Editing an antibody against an acyl carrier protein

The starting design is an antibody Fv, a pair of variable domains, set against a largely helical, acidic face of an acyl carrier protein from a Clostridiaceae bacterium.

Target: MKMPNQAKESIAKIVSGALAAVTGQSEDQFNEHTDLIRDLDMDSLALYELVIELEEHYHLQITDEDIDRIKTMGDIISFIGRKLDPGAK

Starting design: VH: EVQLVESGPGLVKPSETLSLTCTVSRFSISFQTWTWIRQPPGKGLEWIGGIDDLRDTTYSSWAKSRVTISVDTSKNQFSLKLSSVTAADTAVYYCARVILRRDRGLFIINLWGQGTLVTVSS VL: DIQMTQSPSSLSASVGDRVTITCQSIKSINDNTLGWYQQKPGKAPKLLIYEASSLRSGVPSRFSGSGSGTDFTLTISSLQPEDFATYYCAGYDDDSGVSTFGQGTKVEIK

A model of the two together, with the target as the first chain:
Amino acid sequence: MKMPNQAKESIAKIVSGALAAVTGQSEDQFNEHTDLIRDLDMDSLALYELVIELEEHYHLQITDEDIDRIKTMGDIISFIGRKLDPGAK
Amino acid sequence: EVQLVESGPGLVKPSETLSLTCTVSRFSISFQTWTWIRQPPGKGLEWIGGIDDLRDTTYSSWAKSRVTISVDTSKNQFSLKLSSVTAADTAVYYCARVILRRDRGLFIINLWGQGTLVTVSS
Amino acid sequence: DIQMTQSPSSLSASVGDRVTITCQSIKSINDNTLGWYQQKPGKAPKLLIYEASSLRSGVPSRFSGSGSGTDFTLTISSLQPEDFATYYCAGYDDDSGVSTFGQGTKVEIK
């Protein structure tokens, strides 16, 4: 499923900011391939805190099944894009 | 930054109702699980009860008959009412945020208010 | 409500000592509900260990948690002066939705 480039870039900015807030790391180092555990050293609690930030911003629910599928920043962006525009499949 | 701030009277007379409010900044109260915990002077922590994102309340067995936890979404607050207080209810009262994931059986008290002392005295 | 019993209630130890605090639940609980909290005088508690053994980011690696089911342990491998505090375990019974704290363990630096 492909998103419009402008929607993807907006989501990427929000996700990058949330990752920086949760991890204390610089946004300059993040990209779609950034692995949350391997590259950012996030533990499970940090991941749940990230989820809280994103649920608040987007007014959406992120289930435990969704969380299990997320490994990279790109996975988060794709997930949010699908939730915001489910008819775009 | 998310902050939890307890507020309410510091002194309550015996037999009256202790009433506290926790004001939550930045986050909608409706999305998360919230709890009240107390600590009598010189003693341990005691869980009182909580309210989840579905507005279901749960209380410790001692609290069920005297405690009501409720939410005011318009003010982004959740509240504690404890009826028929005695000197034994003198404590520091904390509000806190819980990360609750039912499918994983996850329960984590990850963010605490600074606490407010309530004294029950004539 | 589940009953959580900590041992010991208090202890004195020297800087550098290995400190072990145990927490026992009368009912088997999901390890994912078991947390360890540190409280210093006049301060709110703060989370050290979640899911029985997972160290919260920013907590020194000398802290560790272990155990499962009914028996849980917090270990401080080399006690430091800033570790003077009271430690609490807490569990959650996902059947009843009730959380319970242990009675606490006060750690004093000799």
């Amino acid at each position: 499923m492909k998103m419009p480039n402008q929607a993807k870039e907006s989501i990427a900015k929000i996700v990058s900011g949330a990752l920086a807030a949760v991890t204390g790391q610089s946004e300059d180092q993040f990209n779609e391939h950034t692995d949350l555990i391997r590259d950012l050293d996030m533990d499970s609690l940090a991941l749940y805190e990230l989820v809280i930030e994103l649920e608040e911003h987007y007014h959406l629910q992120i289930t435990d099944e969704d969380i299990d599928r997320i490994k990279t920043m790109g996975d988060i962006i794709s997930f949010i894009g699908r939730k915001l525009d489910p008819g775009a499949k | 930054e998310v902050q939890l701030v307890e507020s309410g009277p510091g002194l309550v007379k015996p037999s009256e109702t202790l009433s506290l409010t926790c004001t939550v900044s930045r986050f909608s109260i409706s999305f998360q699980t919230w709890t009240w915990i107390r600590q009598p002077p010189g003693k341990g922590l005691e869980w009182i009860g909580g309210i989840d994102d579905l507005r279901d309340t749960t209380y410790s067995s001692w609290a069920k008959s005297r405690v009501t936890i409720s939410v005011d979404t318009s003010k982004n607050q959740f509240s504690l009412k404890l009826s028929s207080v005695t000197a034994a209810d003198t404590a520091v009262y904390y509000c806190a945020r819980v990360i609750l994931r039912r499918d994983r059986g996850l329960f984590i008290i990850n963010l605490w208010g600074q606490g407010t002392l309530v004294t029950v005295s004539s | 409500d589940i009953q959580m019993t900590q041992s010991p209630s208090s202890l004195s130890a020297s800087v550098g000592d290995r400190v072990t605090i145990t927490c026992q639940s009368i009912k088997s609980i999901n390890d994912n509900t078991l947390g360890w909290y540190q409280q210093k005088p006049g301060k709110a508690p703060k989370l050290l260990i979640y899911e029985a053994s997972s160290l919260r980011s920013g907590v020194p690696s000398r802290f560790s948690g272990s155990g499962s089911g009914t028996d849980f342990t917090l270990t401080i491998s080399s006690l430091q002066p800033e570790d003077f505090a009271t430690y609490y375990c807490a569990g959650y019974d996902d059947d009843s939705g009730v959380s319970t704290f242990g009675q606490g363990t006060k750690v004093e630096i000799k």

Numbering is sequential along each chain, not a standard antibody scheme. All structures and effects here are computed, so real binding may differ.

The heavy-chain CDR-H3 loop lies across target Leu45, Tyr48 and Ile52, with arginines reaching target Asp64 and Asp68. CDR-H1 rests near target Glu53 and Glu56, while the light chain meets target Asp43, Leu45 and Glu49. Each step edits the working design, the best so far, and is compared with it.

Step 1. What happens with leucine in place of heavy-chain Phe31, lysine in place of heavy-chain Arg104, and tyrosine in place of both light-chain Arg56 and Ser57?

Result: Predicted affinity decreases sharply, and the starting design stays. The model cannot place this variant reliably. Heavy-chain Arg104 normally forms salt bridges with target Asp64 and Asp68, and light-chain Arg56 with target Glu49. Disturbing these could be costly, but no single edit can be blamed.

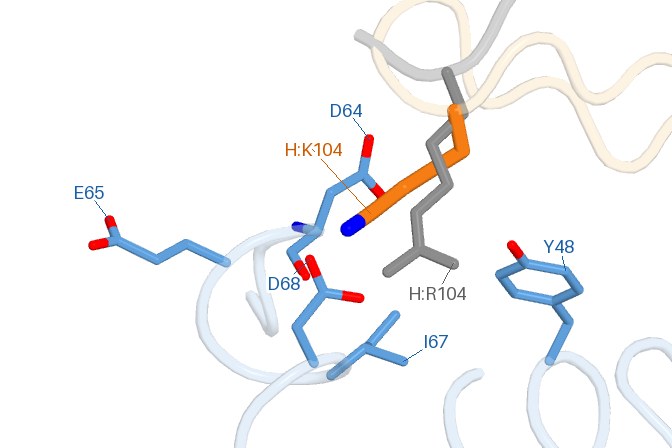
Lysine in place of heavy-chain Arg104, overlaid on the earlier pose near target Tyr48, Asp64 and Asp68, with the old side chain gray, the new orange and the target blue. These views use one predicted model apiece and draw its polar contacts as dashes; only those that persist from model to model count as bonds in the text.

Step 2. What about asparagine in place of heavy-chain Gln32, lysine in place of heavy-chain Arg97 and tryptophan in place of light-chain Tyr50?

Result: Predicted affinity increases, and all three edits are kept. Heavy-chain positions 32 and 97 leave the hydrophobic target Ile52 for polar partners: asparagine hydrogen-bonds to target Glu53, and lysine pairs with target Glu49. The tryptophan, a framework residue, gives up tyrosine's hydrogen bonds and lies against target Ser44 and Leu45. The antibody shifts, bringing heavy-chain Phe27 onto target Ala21 and Val22.

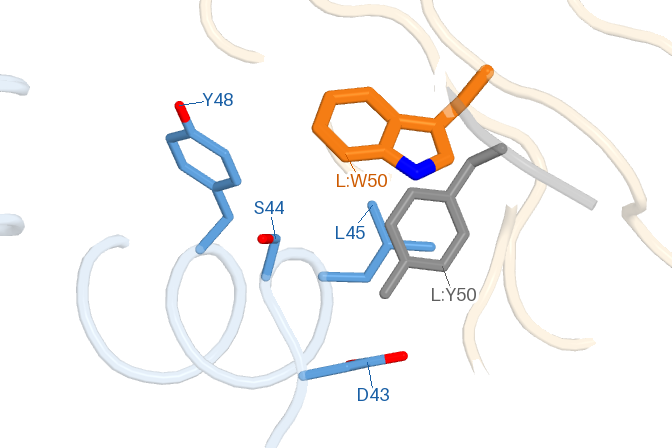
Tryptophan in place of light-chain Tyr50, beside target Asp43, Ser44 and Leu45.

Step 3. How does the design fare with arginine in place of heavy-chain Lys97, tryptophan in place of heavy-chain Arg101 and tyrosine in place of light-chain Trp50?

Result: A large decrease in predicted affinity rules this set out. No dependable pose emerges. Two edits undo parts of step 2, and the third removes a salt bridge to target Glu55, so the cause is unresolved.

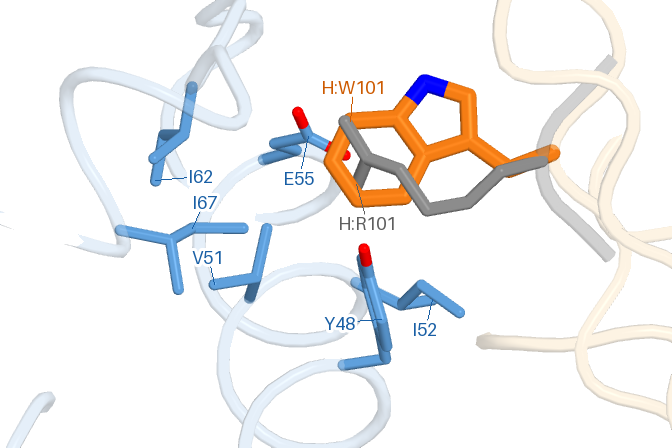
Tryptophan in place of heavy-chain Arg101, overlaid on the earlier pose near target Tyr48, Ile52 and Glu55.

Step 4. What follows from heavy-chain methionine in place of Phe27, tyrosine in place of Phe31 and phenylalanine in place of Ile99?

Result: Predicted affinity decreases greatly, and the edits are dropped. In a shifted pose, the methionine touches target Gly24 instead of Ala21 and Val22, the tyrosine finds no lasting partner, and the new phenylalanine trades target Leu45 for Ile52. CDR-H1 appears to lose its seat.

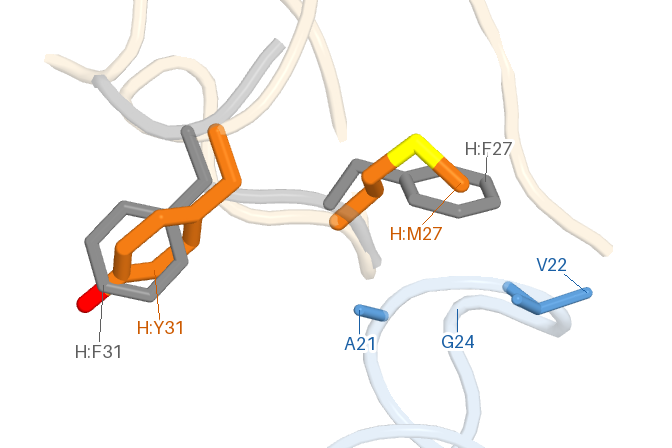
Methionine in place of heavy-chain Phe27 and tyrosine in place of Phe31, near target Ala21, Val22 and Gly24, with the old binder overlaid on the new pose.

Step 5. What about heavy-chain glutamate in place of Phe27, asparagine in place of Asp53 and valine in place of Ile108, plus arginine in place of light-chain Trp50?

Result: The set is discarded after a steep decrease in predicted affinity. Its placement is uncertain. Charged groups replace rings that cover target Ala21, Val22 and Leu45, which may outweigh any relief from removing the binder's negative charge beside target Glu56.

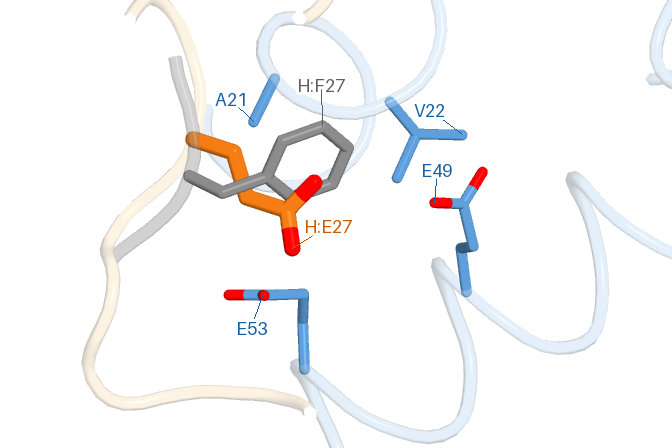
Glutamate in place of heavy-chain Phe27, overlaid on the earlier pose near target Ala21, Val22 and Glu49.

Step 6. What does tryptophan in place of heavy-chain Arg101 do alone?

Result: Predicted affinity increases, and the tryptophan joins the working design. Arginine's links to target Glu55 and the Ile62 backbone go, but the ring covers target Val51 as well as Tyr48 and Ile52. This largely nonpolar patch may suit an uncharged side chain. An edit from an unsuccessful group can evidently help by itself.

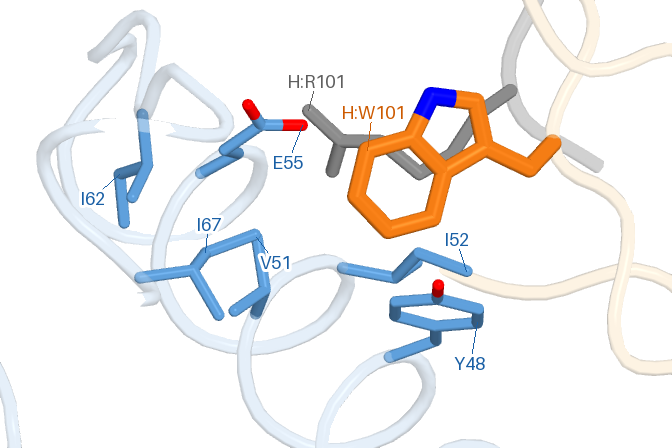
Tryptophan in place of heavy-chain Arg101, beside target Tyr48, Val51 and Ile52.

Step 7. How does threonine in place of heavy-chain Ile99 fare?

Result: Predicted affinity decreases, so isoleucine stays. Threonine still touches target Leu45 and Glu49 and adds a hydrogen bond to the latter, but heavy-chain Phe27 and Phe31 lose contacts. The bond probably does not repay the lost hydrophobic bulk.

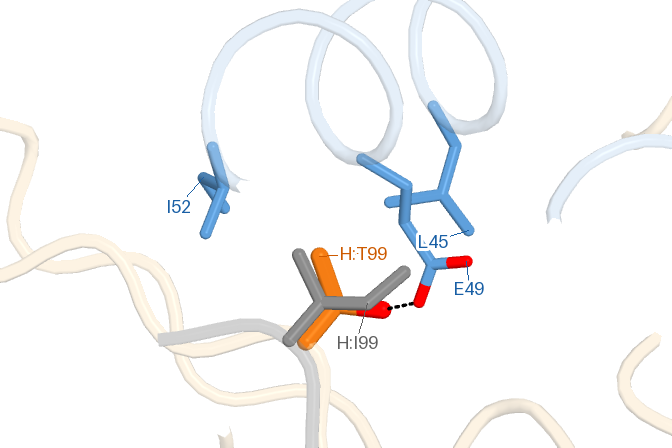
Threonine in place of heavy-chain Ile99, beside target Leu45 and Glu49.

Step 8. What comes of heavy-chain tyrosine in place of Arg26, arginine in place of Lys97 and tryptophan in place of Ile108?

Result: Predicted affinity decreases heavily, and none is retained. The model settles on no clear arrangement. Larger side chains might crowd the approaches to target Ala21, Glu49 and Leu45, though their effects cannot be separated here.

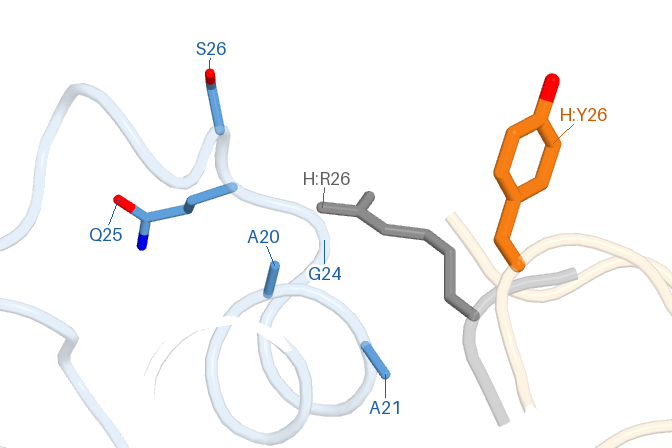
Tyrosine in place of heavy-chain Arg26, near target Ala21 and Gln25.

Step 9. What about methionine in place of heavy-chain Arg26?

Result: Predicted affinity is essentially unchanged, and arginine remains. Methionine loses the hydrogen bond to the target Gln25 backbone but rests against target Ala20 as well as Ala21. The exchange seems even, suggesting that charge is dispensable here.

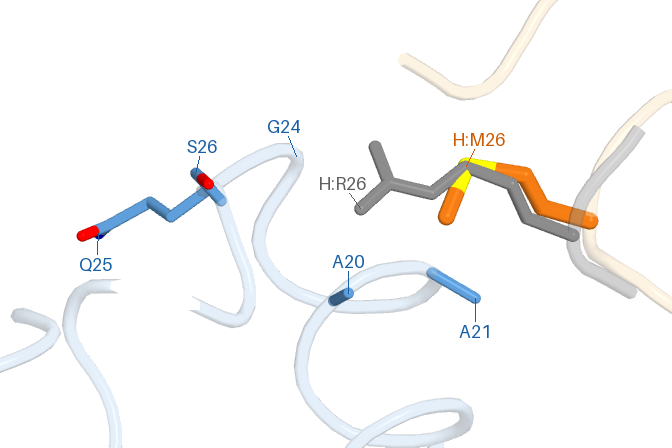
Methionine in place of heavy-chain Arg26, beside target Ala20, Ala21 and Gln25.

Step 10. What happens with leucine in place of light-chain Arg56?

Result: The decrease in predicted affinity is large, and arginine stays. Leucine keeps the contact with target Leu45 but cannot form the salt bridge that arginine now makes with target Asp43. Neighboring light-chain Ser57 also loses its hydrogen bonds to target Asp41. The charge probably anchors CDR-L2 to this acidic loop.

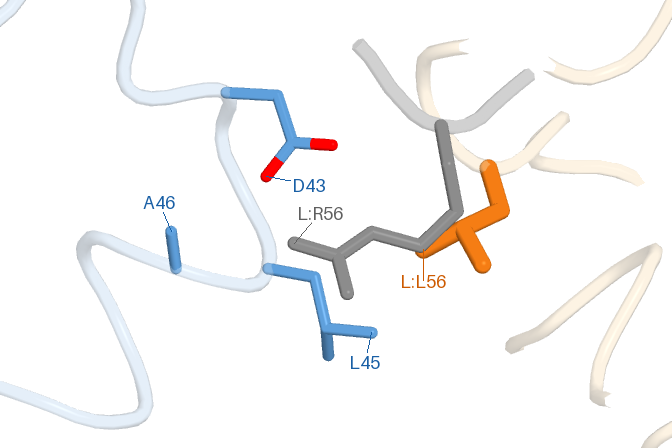
Leucine in place of light-chain Arg56, beside target Asp43 and Leu45.

Step 11. And alanine in place of light-chain Arg56?

Result: Predicted affinity again decreases sharply, and the edit is set aside. No trustworthy pose is found. Alanine lacks both the charge for target Asp43 and the length to cover target Leu45, consistent with the same anchoring role.

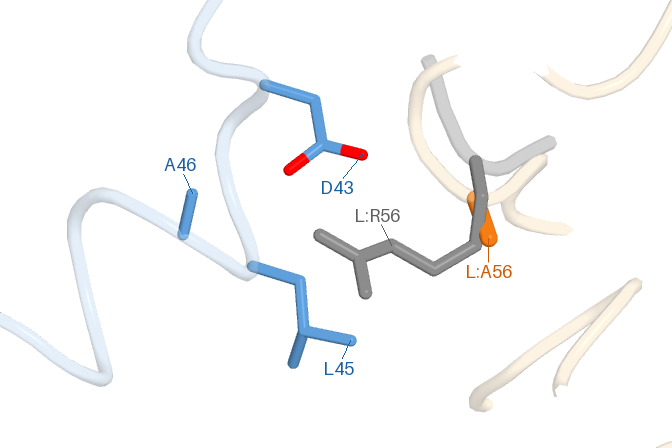
Alanine in place of light-chain Arg56, overlaid on the earlier pose near target Asp43 and Leu45.

Step 12. What does arginine in place of heavy-chain Lys97 do alone?

Result: Lysine stays, as predicted affinity decreases greatly. The charge is conserved, yet the complex can no longer be modelled with confidence. In the current pose, lysine's compact tip may fit beside target Glu49 where arginine's broad one cannot. This edit could also explain steps 3 and 8.

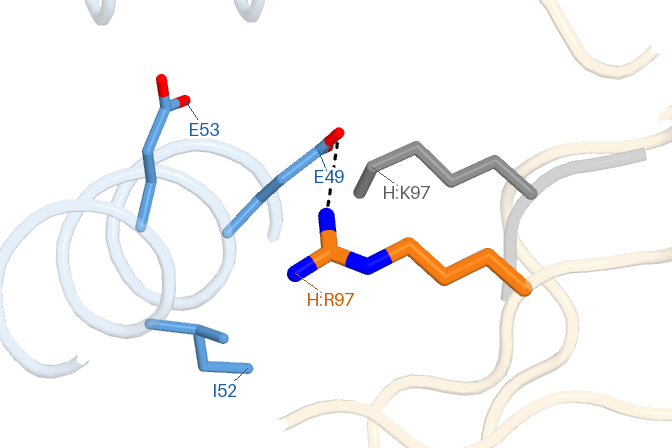
Arginine in place of heavy-chain Lys97, near target Glu49, Ile52 and Glu53.

Step 13. How does tyrosine in place of heavy-chain Phe27 fare?

Result: Predicted affinity decreases steeply, so phenylalanine is retained. Tyrosine still covers target Ala21 and Val22 and adds hydrogen bonds to target Glu49 and the Ala21 backbone. However, heavy-chain Asn32 loses its bond to target Glu53, and other bonds break too. Accommodating the hydroxyl may disturb the wider fit.

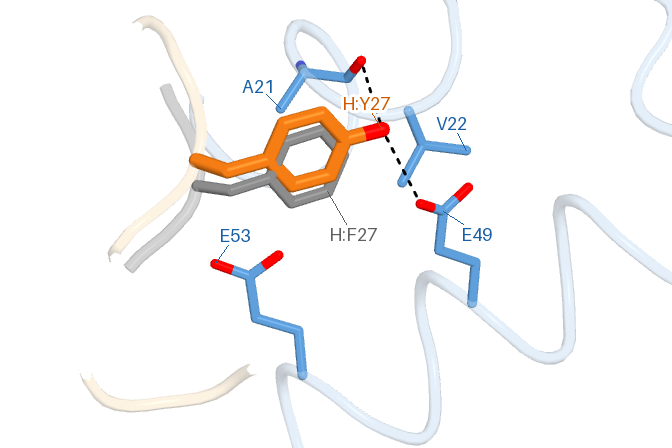
Tyrosine in place of heavy-chain Phe27, beside target Ala21, Val22 and Glu49.

Step 14. What about asparagine in place of heavy-chain Phe27, arginine in place of heavy-chain Asn110 and leucine in place of light-chain Trp50?

Result: Predicted affinity shows a large decrease, and the working design stands. The variant has no convincing placement. It removes the rings covering target Val22 and Leu45 and replaces a hydrogen-bond partner of target Glu49, any of which could matter.

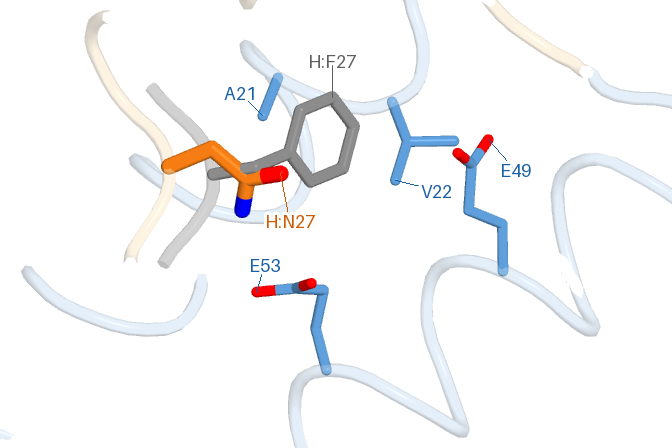
Asparagine in place of heavy-chain Phe27, overlaid on the earlier pose near target Ala21 and Val22.

Step 15. What does valine in place of heavy-chain Ile108 do alone?

Result: Predicted affinity increases, and valine is carried forward. Isoleucine only grazes target Leu45, whereas the smaller valine sits against it, and heavy-chain Leu106 regains contact with target Tyr48. Trimming the side chain may let the loop settle closer.

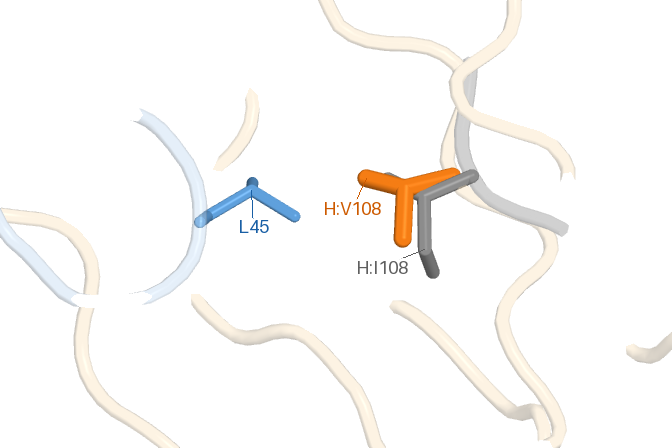
Valine in place of heavy-chain Ile108, beside target Leu45.

Step 16. What follows from heavy-chain leucine in place of Phe31, arginine in place of Leu100, asparagine in place of Trp101 and tyrosine in place of Phe107?

Result: An increase in predicted affinity brings all four into the working design. Their own contacts hardly explain it: the leucine keeps target Glu56 but loses His57, the asparagine holds only target Ile52, and the other two make little or no contact. Heavy-chain Arg104, however, moves from target Asp64 to Glu55 and the Ile62 backbone, perhaps using room the tryptophan vacates.

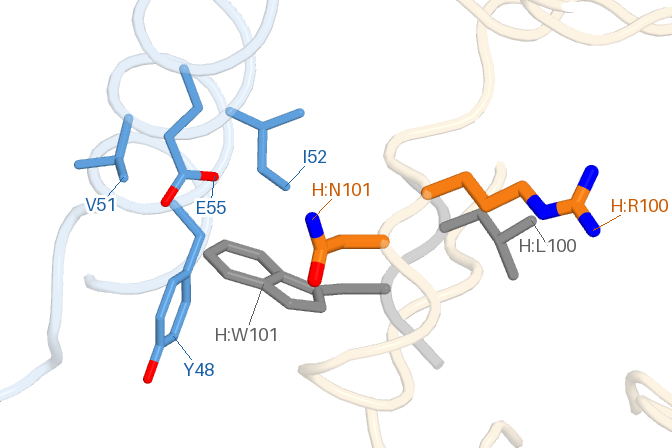
Asparagine in place of heavy-chain Trp101 and arginine in place of Leu100, near target Tyr48, Ile52 and Glu55.

Step 17. How does phenylalanine in place of heavy-chain Leu106 fare?

Result: Predicted affinity decreases greatly, and leucine stays. The ring touches target Leu45 as well as Tyr48, but heavy-chain Asn101 leaves target Ile52, and heavy-chain Arg104 returns from target Glu55 to Asp64. The added bulk seems to displace the loop.

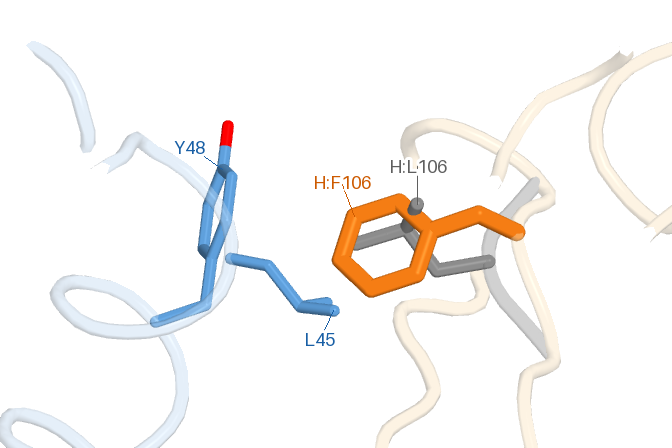
Phenylalanine in place of heavy-chain Leu106, near target Leu45 and Tyr48, with the old binder overlaid on the new pose.

Step 18. What does tyrosine in place of light-chain Trp50 do alone?

Result: Tryptophan is kept, because predicted affinity decreases sharply. Tyrosine hydrogen-bonds to target Ser44 and touches Asp43 and Leu45, but loses Tyr48. The antibody shifts, and heavy-chain Arg26 loses its bonds to the target backbone. The broader ring probably helps hold the orientation.

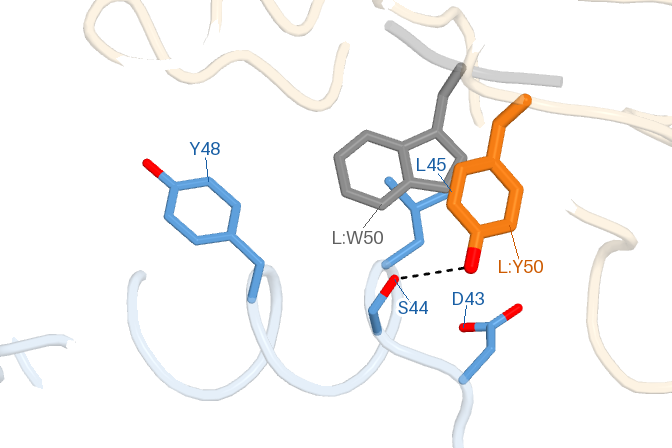
Tyrosine in place of light-chain Trp50, beside target Ser44, Leu45 and Tyr48.

The best design overall is the one from step 16, which builds on steps 2, 6 and 15. Its predicted affinity is far above that of the start, and its interface is modelled with confidence.

Final design: VH: EVQLVESGPGLVKPSETLSLTCTVSRFSISLNTWTWIRQPPGKGLEWIGGIDDLRDTTYSSWAKSRVTISVDTSKNQFSLKLSSVTAADTAVYYCAKVIRNRDRGLYVINLWGQGTLVTVSS VL: DIQMTQSPSSLSASVGDRVTITCQSIKSINDNTLGWYQQKPGKAPKLLIWEASSLRSGVPSRFSGSGSGTDFTLTISSLQPEDFATYYCAGYDDDSGVSTFGQGTKVEIK

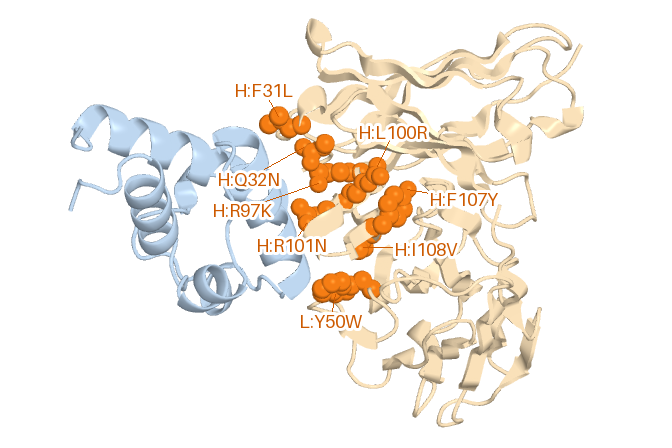
The final complex, with the target pale blue, the binder pale orange and side chains that differ from the start as orange spheres.

For this target, the predictions favor closely fitted nonpolar cover flanked by positive charges. Target Leu45 and Tyr48 take the broad ring of light-chain Trp50 and the aliphatic heavy-chain Ile99, Leu106 and Val108. Target Ala21 and Val22 favor the plain aromatic ring of heavy-chain Phe27.

Among the charges, the clearest preferences are lysine at heavy-chain 97 for target Glu49 and arginine at light-chain 56 for target Asp43. Heavy-chain Arg104 with target Glu55, heavy-chain Asn32 with target Glu53, and light-chain Ser57 with target Asp41 complete the polar rim, though none is tested alone. Heavy-chain positions 26 and 101 allow more variety.

The predictions argue against removing the charge at light-chain 56, exchanging heavy-chain Lys97 for arginine, enlarging heavy-chain Leu106, or adding a hydroxyl at heavy-chain 27 or 99. An extra contact tends not to pay here when it costs the neighboring residues theirs.